# Substitutions in a minibinder against a lytic transglycosylase domain

The binder covered a mostly helical surface of its target, a lytic transglycosylase domain-containing protein from Candidatus Manganitrophus noduliformans, where aromatic and aliphatic side chains lay among polar ones. Nothing was measured: all structures and outcomes here were computed.

Target sequence: MQNGLGRPILSETTPRADTLRRRRASRRFFTAAILLLFLVSSKNVEAFCFDEAGRMFAISPKLLEAIARHESRLDPEAINRNANGTYDYGLMQINSSWADHLGESIWKSLSNPCQNVKVGAWILSGCITQYGYNWTAVGCYNARSDQKRRKYERFIYRMLRSMVEMDSRSASR

Starting binder sequence: MKETEEELRKLVRRFYDLALEQTEEAMEEGYIKNEEEFKKILKKAVRKSYAFLKAYFKEIPSEQYELLKKIMEEEMKKEGLSD

The 83-residue binder laid its first helix across target W98, H101, W122 and Q130, and its second across target M56, F57, I106 and W122. Below, every substitution is in the binder, residues numbered above 83 are the target's, and lower numbers are the binder's unless labelled otherwise.

## Trial 1: A45F

The binder carrying A45F was predicted to outperform the starting design in binding the target. In the second helix, alanine had only grazed T129, whereas phenylalanine lay against W122, S125, G126 and T129. The ring probably filled space that a methyl group left empty. This became the running best.

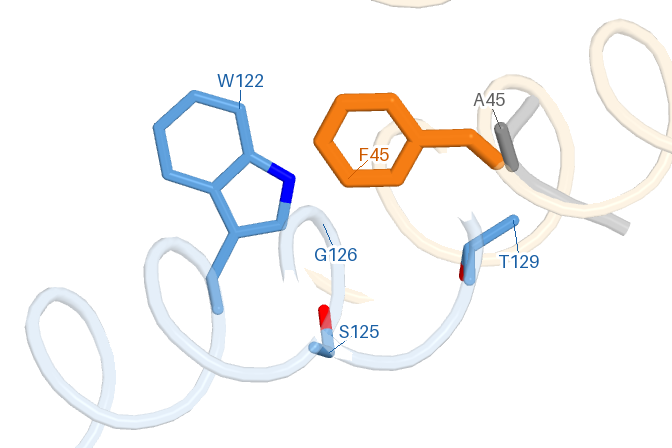
A45F, with the old side chain gray, the new one orange, and target W122, S125, G126 and T129 blue. Only one of the repeated predictions is pictured each time, with dashes for its possible hydrogen bonds; the discussion ignores those that don't recur across predictions.

## Trial 2: R14T

The R14T form was predicted to grip the target far less tightly and was dropped. From the first helix, arginine had hydrogen-bonded to the backbone of D100 and H101. Threonine still touched H101 but lost those bonds, presumably for lack of reach.

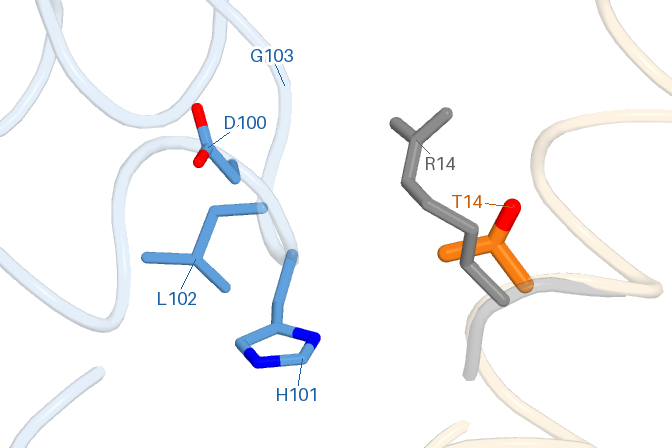
R14T beside target D100, H101, L102 and G103.

## Trial 3: R14Y

The R14Y variant, modelled with the target, seemed a far weaker binder and was discarded. It could not be placed reliably, so its contacts offered no explanation, although tyrosine lacks arginine's charged, hydrogen-donating tip.

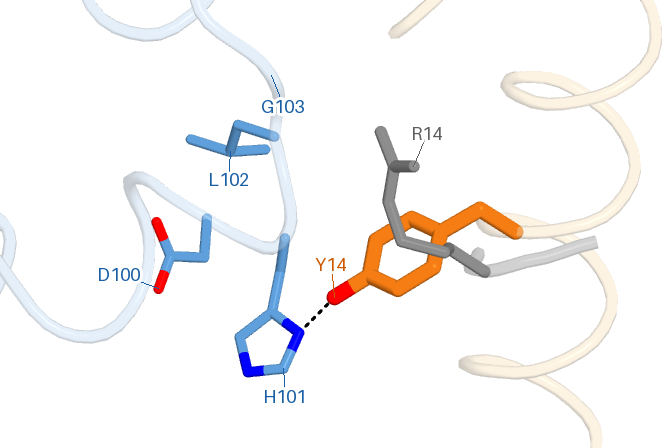
R14Y near target residues D100 to G103.

## Trial 4: A26L

A26L hurt predicted binding badly and was not kept. Like alanine, leucine touched Q130 from the first helix, but E29 and Y31 lost Y131, and F45 lost W122. The extra bulk may have wedged the surfaces apart.

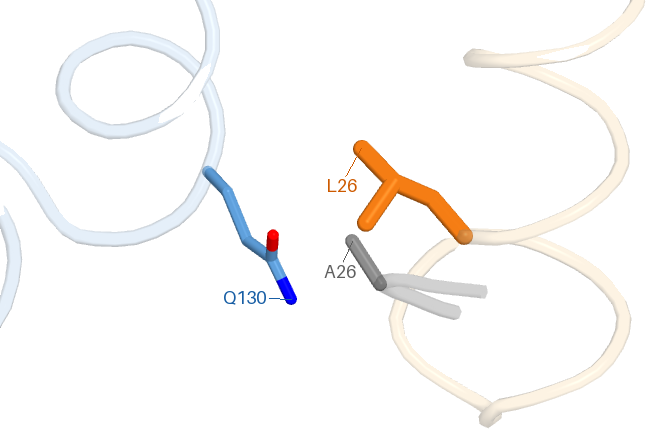
A26L beside target Q130.

## Trial 5: Q22H

The computed verdict on Q22H was reduced binding, so glutamine stayed. This first-helix residue had made a backbone hydrogen bond with Q130. Histidine also bonded to Q130 and touched G126, but R14 lost its bond to the H101 backbone, which perhaps outweighed the local gain.

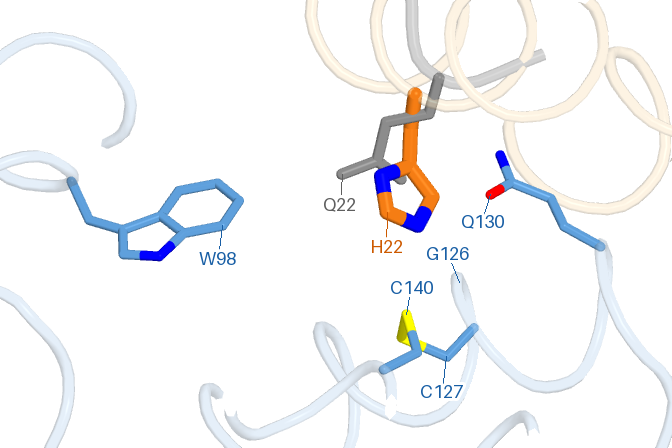
Q22H among target W98, G126 and Q130.

## Trial 6: L18H

L18H tightened the binder's predicted grip and joined A45F in the running best. Leucine had rested against W98 and W122 from the first helix; histidine kept both and added H101. A flat, polar ring plausibly suited this aromatic cluster. Elsewhere, E25 gained a hydrogen bond to Q130, while those from E29 to Y131 and K48 to T129 disappeared.

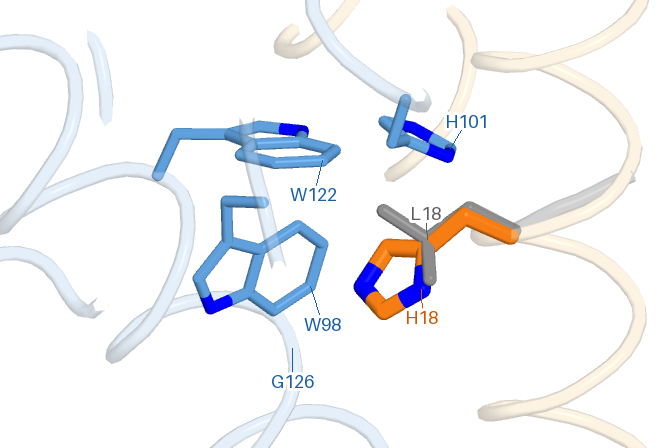
L18H among target W98, H101 and W122, with the old binder laid onto the new pose.

## Trial 7: L11Y+Y56V

The binder carrying L11Y+Y56V fell far below the running best in predicted binding, and neither substitution was kept. In the first helix, Y11 retained leucine's contact with I106 and added hydrogen bonds to S105. In the second, V56 still touched I106 but gave up tyrosine's bonds to S105 and contact with S109. Either substitution, or both, could have caused the decline.

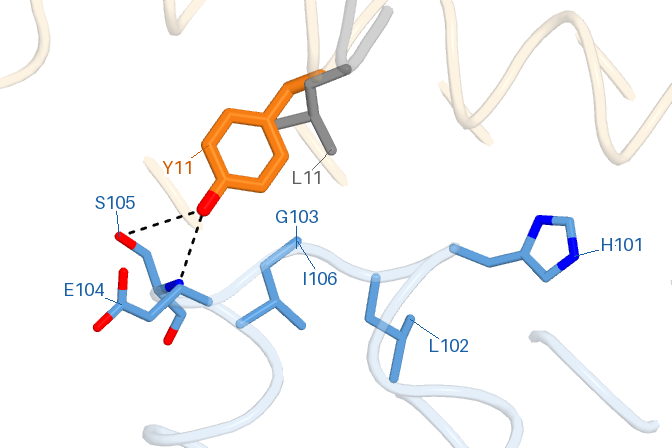
L11Y near target H101, L102, S105 and I106.

## Trial 8: Y31V

The Y31V form was expected to hold the target less tightly and was set aside. The loop tyrosine had leaned on Y131, whereas valine merely brushed Q130, and E25 lost its hold on Q130. Valine was probably too short to replace the aromatic contact.

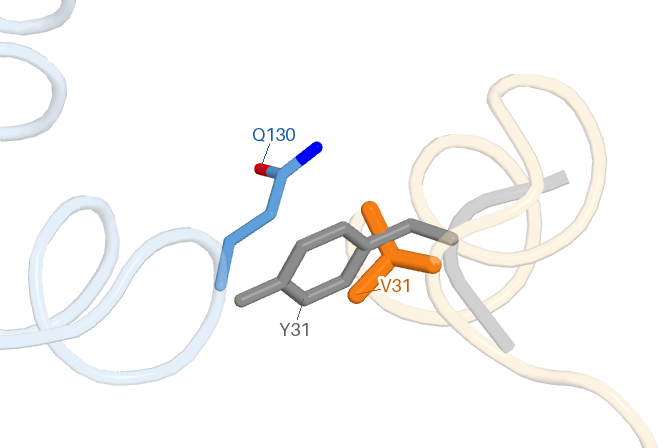
Y31V near target Q130, with the old binder laid onto the new pose.

## Trial 9: E25D

The modelled E25D variant seemed about the same as a binder, so glutamate stayed. The shorter aspartate still touched Q130 from the first helix but lost the hydrogen bond, suggesting that this bond contributed little.

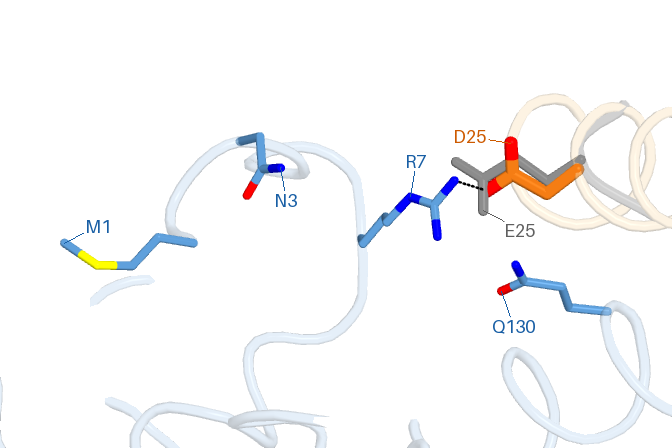
E25D with target M1, N3, R7 and Q130.

## Trial 10: R14M

R14M hurt predicted binding severely and was rejected. Methionine nestled against H101, L102 and W122 but could not donate arginine's hydrogen bonds to the D100 and H101 backbone. Together with R14T, this suggested that those bonds mattered more than broader nonpolar contact.

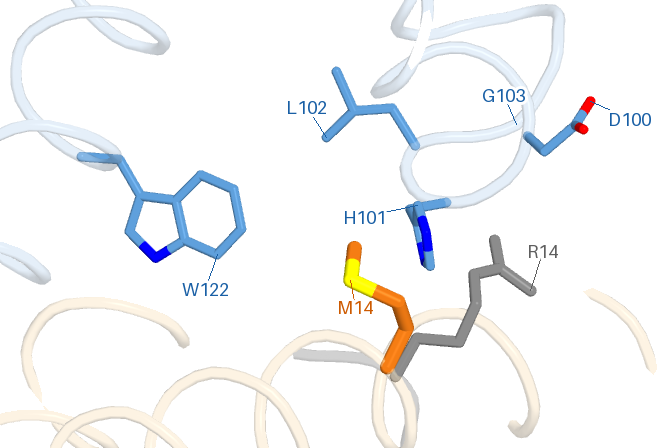
R14M beside target D100, H101, L102 and W122.

## Trial 11: T23W+Y31V

The computed verdict on T23W+Y31V was greatly reduced binding, and the pair was dropped. Previously, T23 in the first helix had skimmed T129, and Y31 had met Y131. The variant had no dependable placement from which to read contacts. Since Y31V alone had cost less, the bulky tryptophan probably added to the damage.

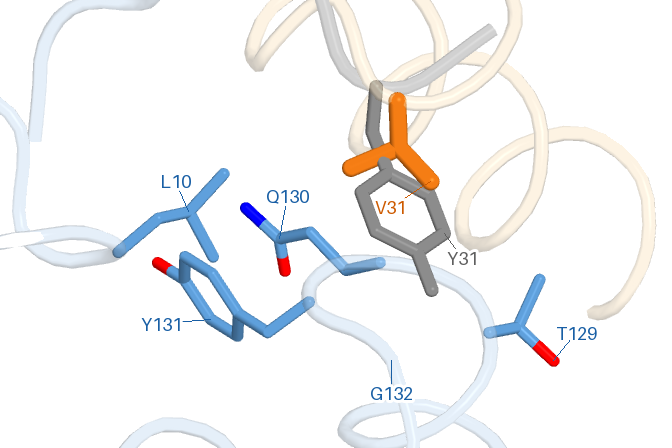
Y31V near target T129, Q130 and Y131, with the variant laid onto the earlier design's pose.

## Trial 12: E28Y

E28Y left the predicted grip about as it was and was not adopted. Neither side chain made lasting contact with the target from this first-helix position. The bonds from R14 to the D100 backbone and from E25 to Q130 vanished without evident cost.

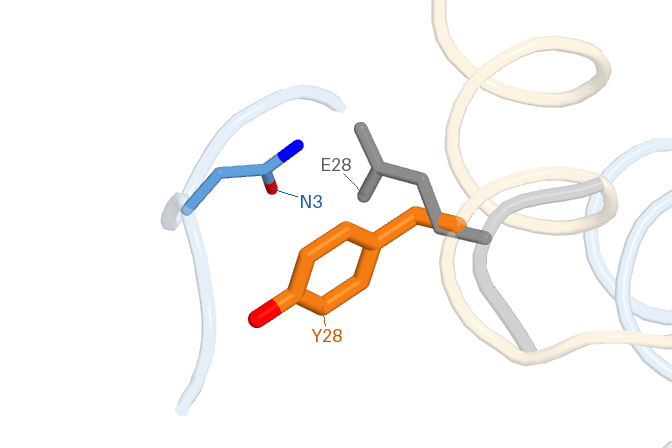
E28Y with target N3.

## Trial 13: M1F

The binder carrying M1F roughly matched the running best in predicted binding, so methionine remained. Both side chains only grazed S105 from the loop at the start of the chain, which apparently gave a ring little to hold.

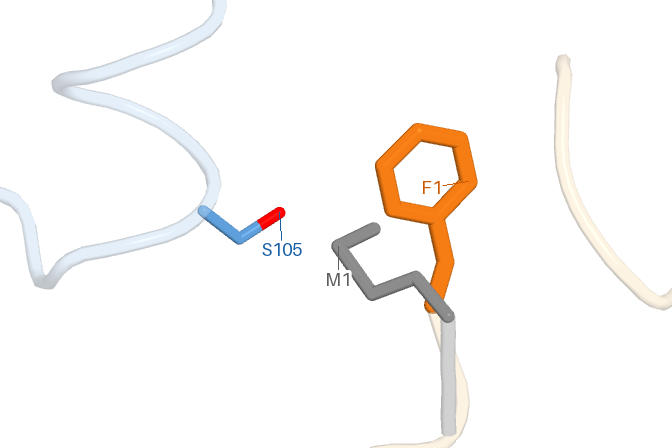
M1F near target S105.

## Trial 14: Y56E

The Y56E form was predicted to grip less tightly and was discarded. Glutamate hydrogen-bonded to Q115 but surrendered tyrosine's bonds to S105 and its packing against I106 and S109. L11 also lost I106. A charged group seemed a poor cover for this partly nonpolar patch.

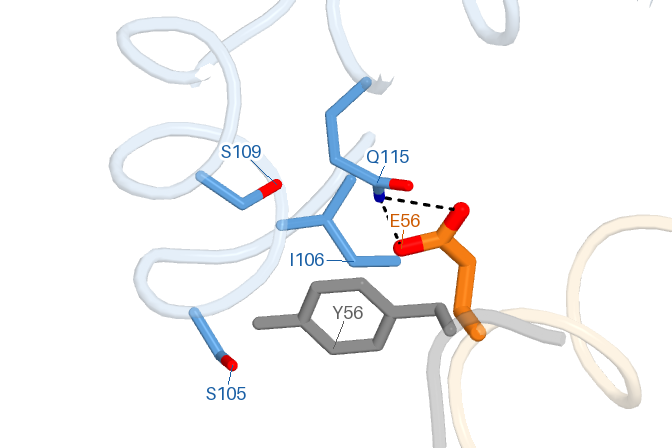
Y56E among target S105, I106, S109 and Q115.

## Trial 15: A55N+Y56F

The A55N+Y56F variant, modelled in the complex, seemed a stronger binder and became the running best. In the second helix, A55 had scarcely reached target M56; asparagine settled against it and hydrogen-bonded to K118. Phenylalanine lost tyrosine's bonds to S105 but touched S105, I106, S109 and Q115, while E3 gained a bond to S105. The hydroxyl appeared dispensable here, though neither substitution could be credited alone.

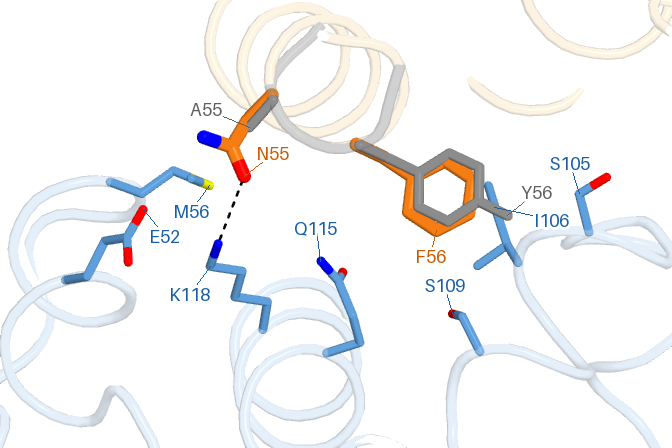
A55N+Y56F among target M56, S105, I106, S109, Q115 and K118.

## Trial 16: Q22K

Q22K helped predicted binding and was carried forward. By now glutamine lay against G126 and T129; lysine kept both contacts and added a hydrogen bond to Q130. Histidine had also bonded to Q130 in an earlier design yet fared worse, so lysine's advantage may have been the flexibility to do so without disturbing other contacts.

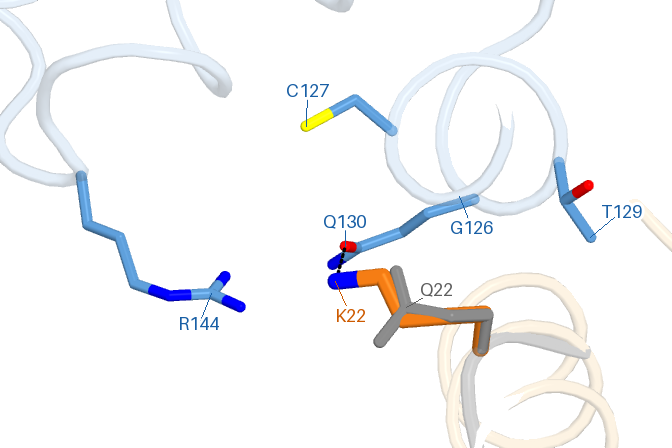
Q22K near target G126, T129, Q130 and R144.

## Trial 17: E3R+E29D

The computed verdict on E3R+E29D was reduced binding, and both glutamates stayed. In the opening loop, arginine preserved the bond to S105. In the first helix, aspartate traded contact with Y131 for a bond to Q130. F15 also lost H101, and F56 lost Q115. These losses may explain the decline, but the substitutions' effects could not be separated.

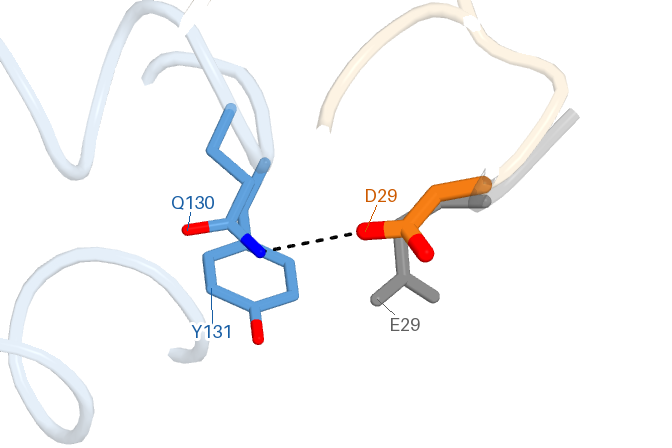
E29D beside target Q130 and Y131.

## Trial 18: H18P+F56Y

H18P+F56Y greatly loosened the predicted grip and was rejected. Proline kept H101 and W122 but lost W98. Tyrosine regained its bonds to S105 but lost Q115, and the bonds from R14 to the H101 backbone and E3 to S105 disappeared. Proline tends to disrupt helices, making it a plausible culprit, although it was never tried alone.

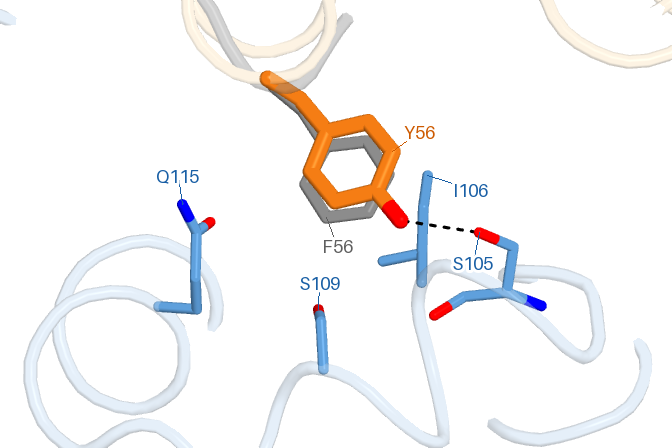
F56Y among target S105, I106, S109 and Q115.

## The final design and what the target wants

The overall best carried L18H+Q22K+A45F+A55N+Y56F. It was predicted to bind far better than the start, with a confidently modelled interface.

Final binder sequence: MKETEEELRKLVRRFYDHALEKTEEAMEEGYIKNEEEFKKILKKFVRKSYAFLKNFFKEIPSEQYELLKKIMEEEMKKEGLSD

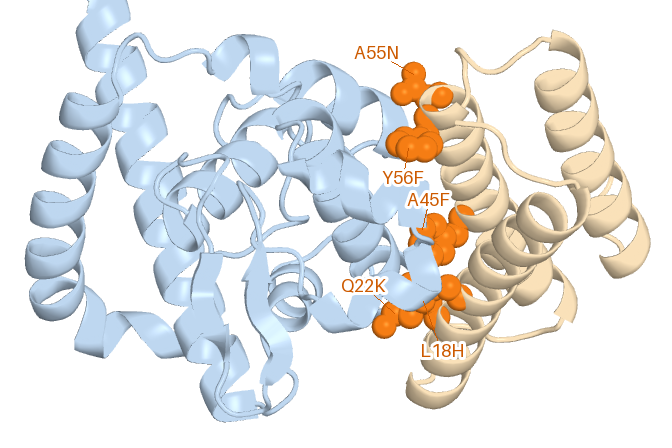
The whole final complex, with the target pale blue, the binder pale orange and side chains that differ from the start as orange spheres.

The predictions favored an interface built on rings: H18 against target W98, H101 and W122, and F45 against W122 and the helix beyond it. F56 covered target I106 and was favored together with a polar N55 reaching K118. F15 and F52 also lay in this core, and S49 bonded to W122, but these were never varied.

Around the core, the predictions favored long hydrogen-bond donors, with arginine at 14 for the target's D100 and H101 backbone and lysine at 22 for Q130. They also favored a small residue at 26 and an aromatic one at 31. Positions 1, 25 and 28 tolerated the substitutions tried.

They argued against replacing R14, adding bulk at 26, or placing histidine at 22 or glutamate at 56. Less certainly, since each came in a pair, they disfavored proline at 18, tryptophan at 23 and valine at 56. A new hydrogen bond was no guarantee of better predicted binding when established contacts were lost along the way.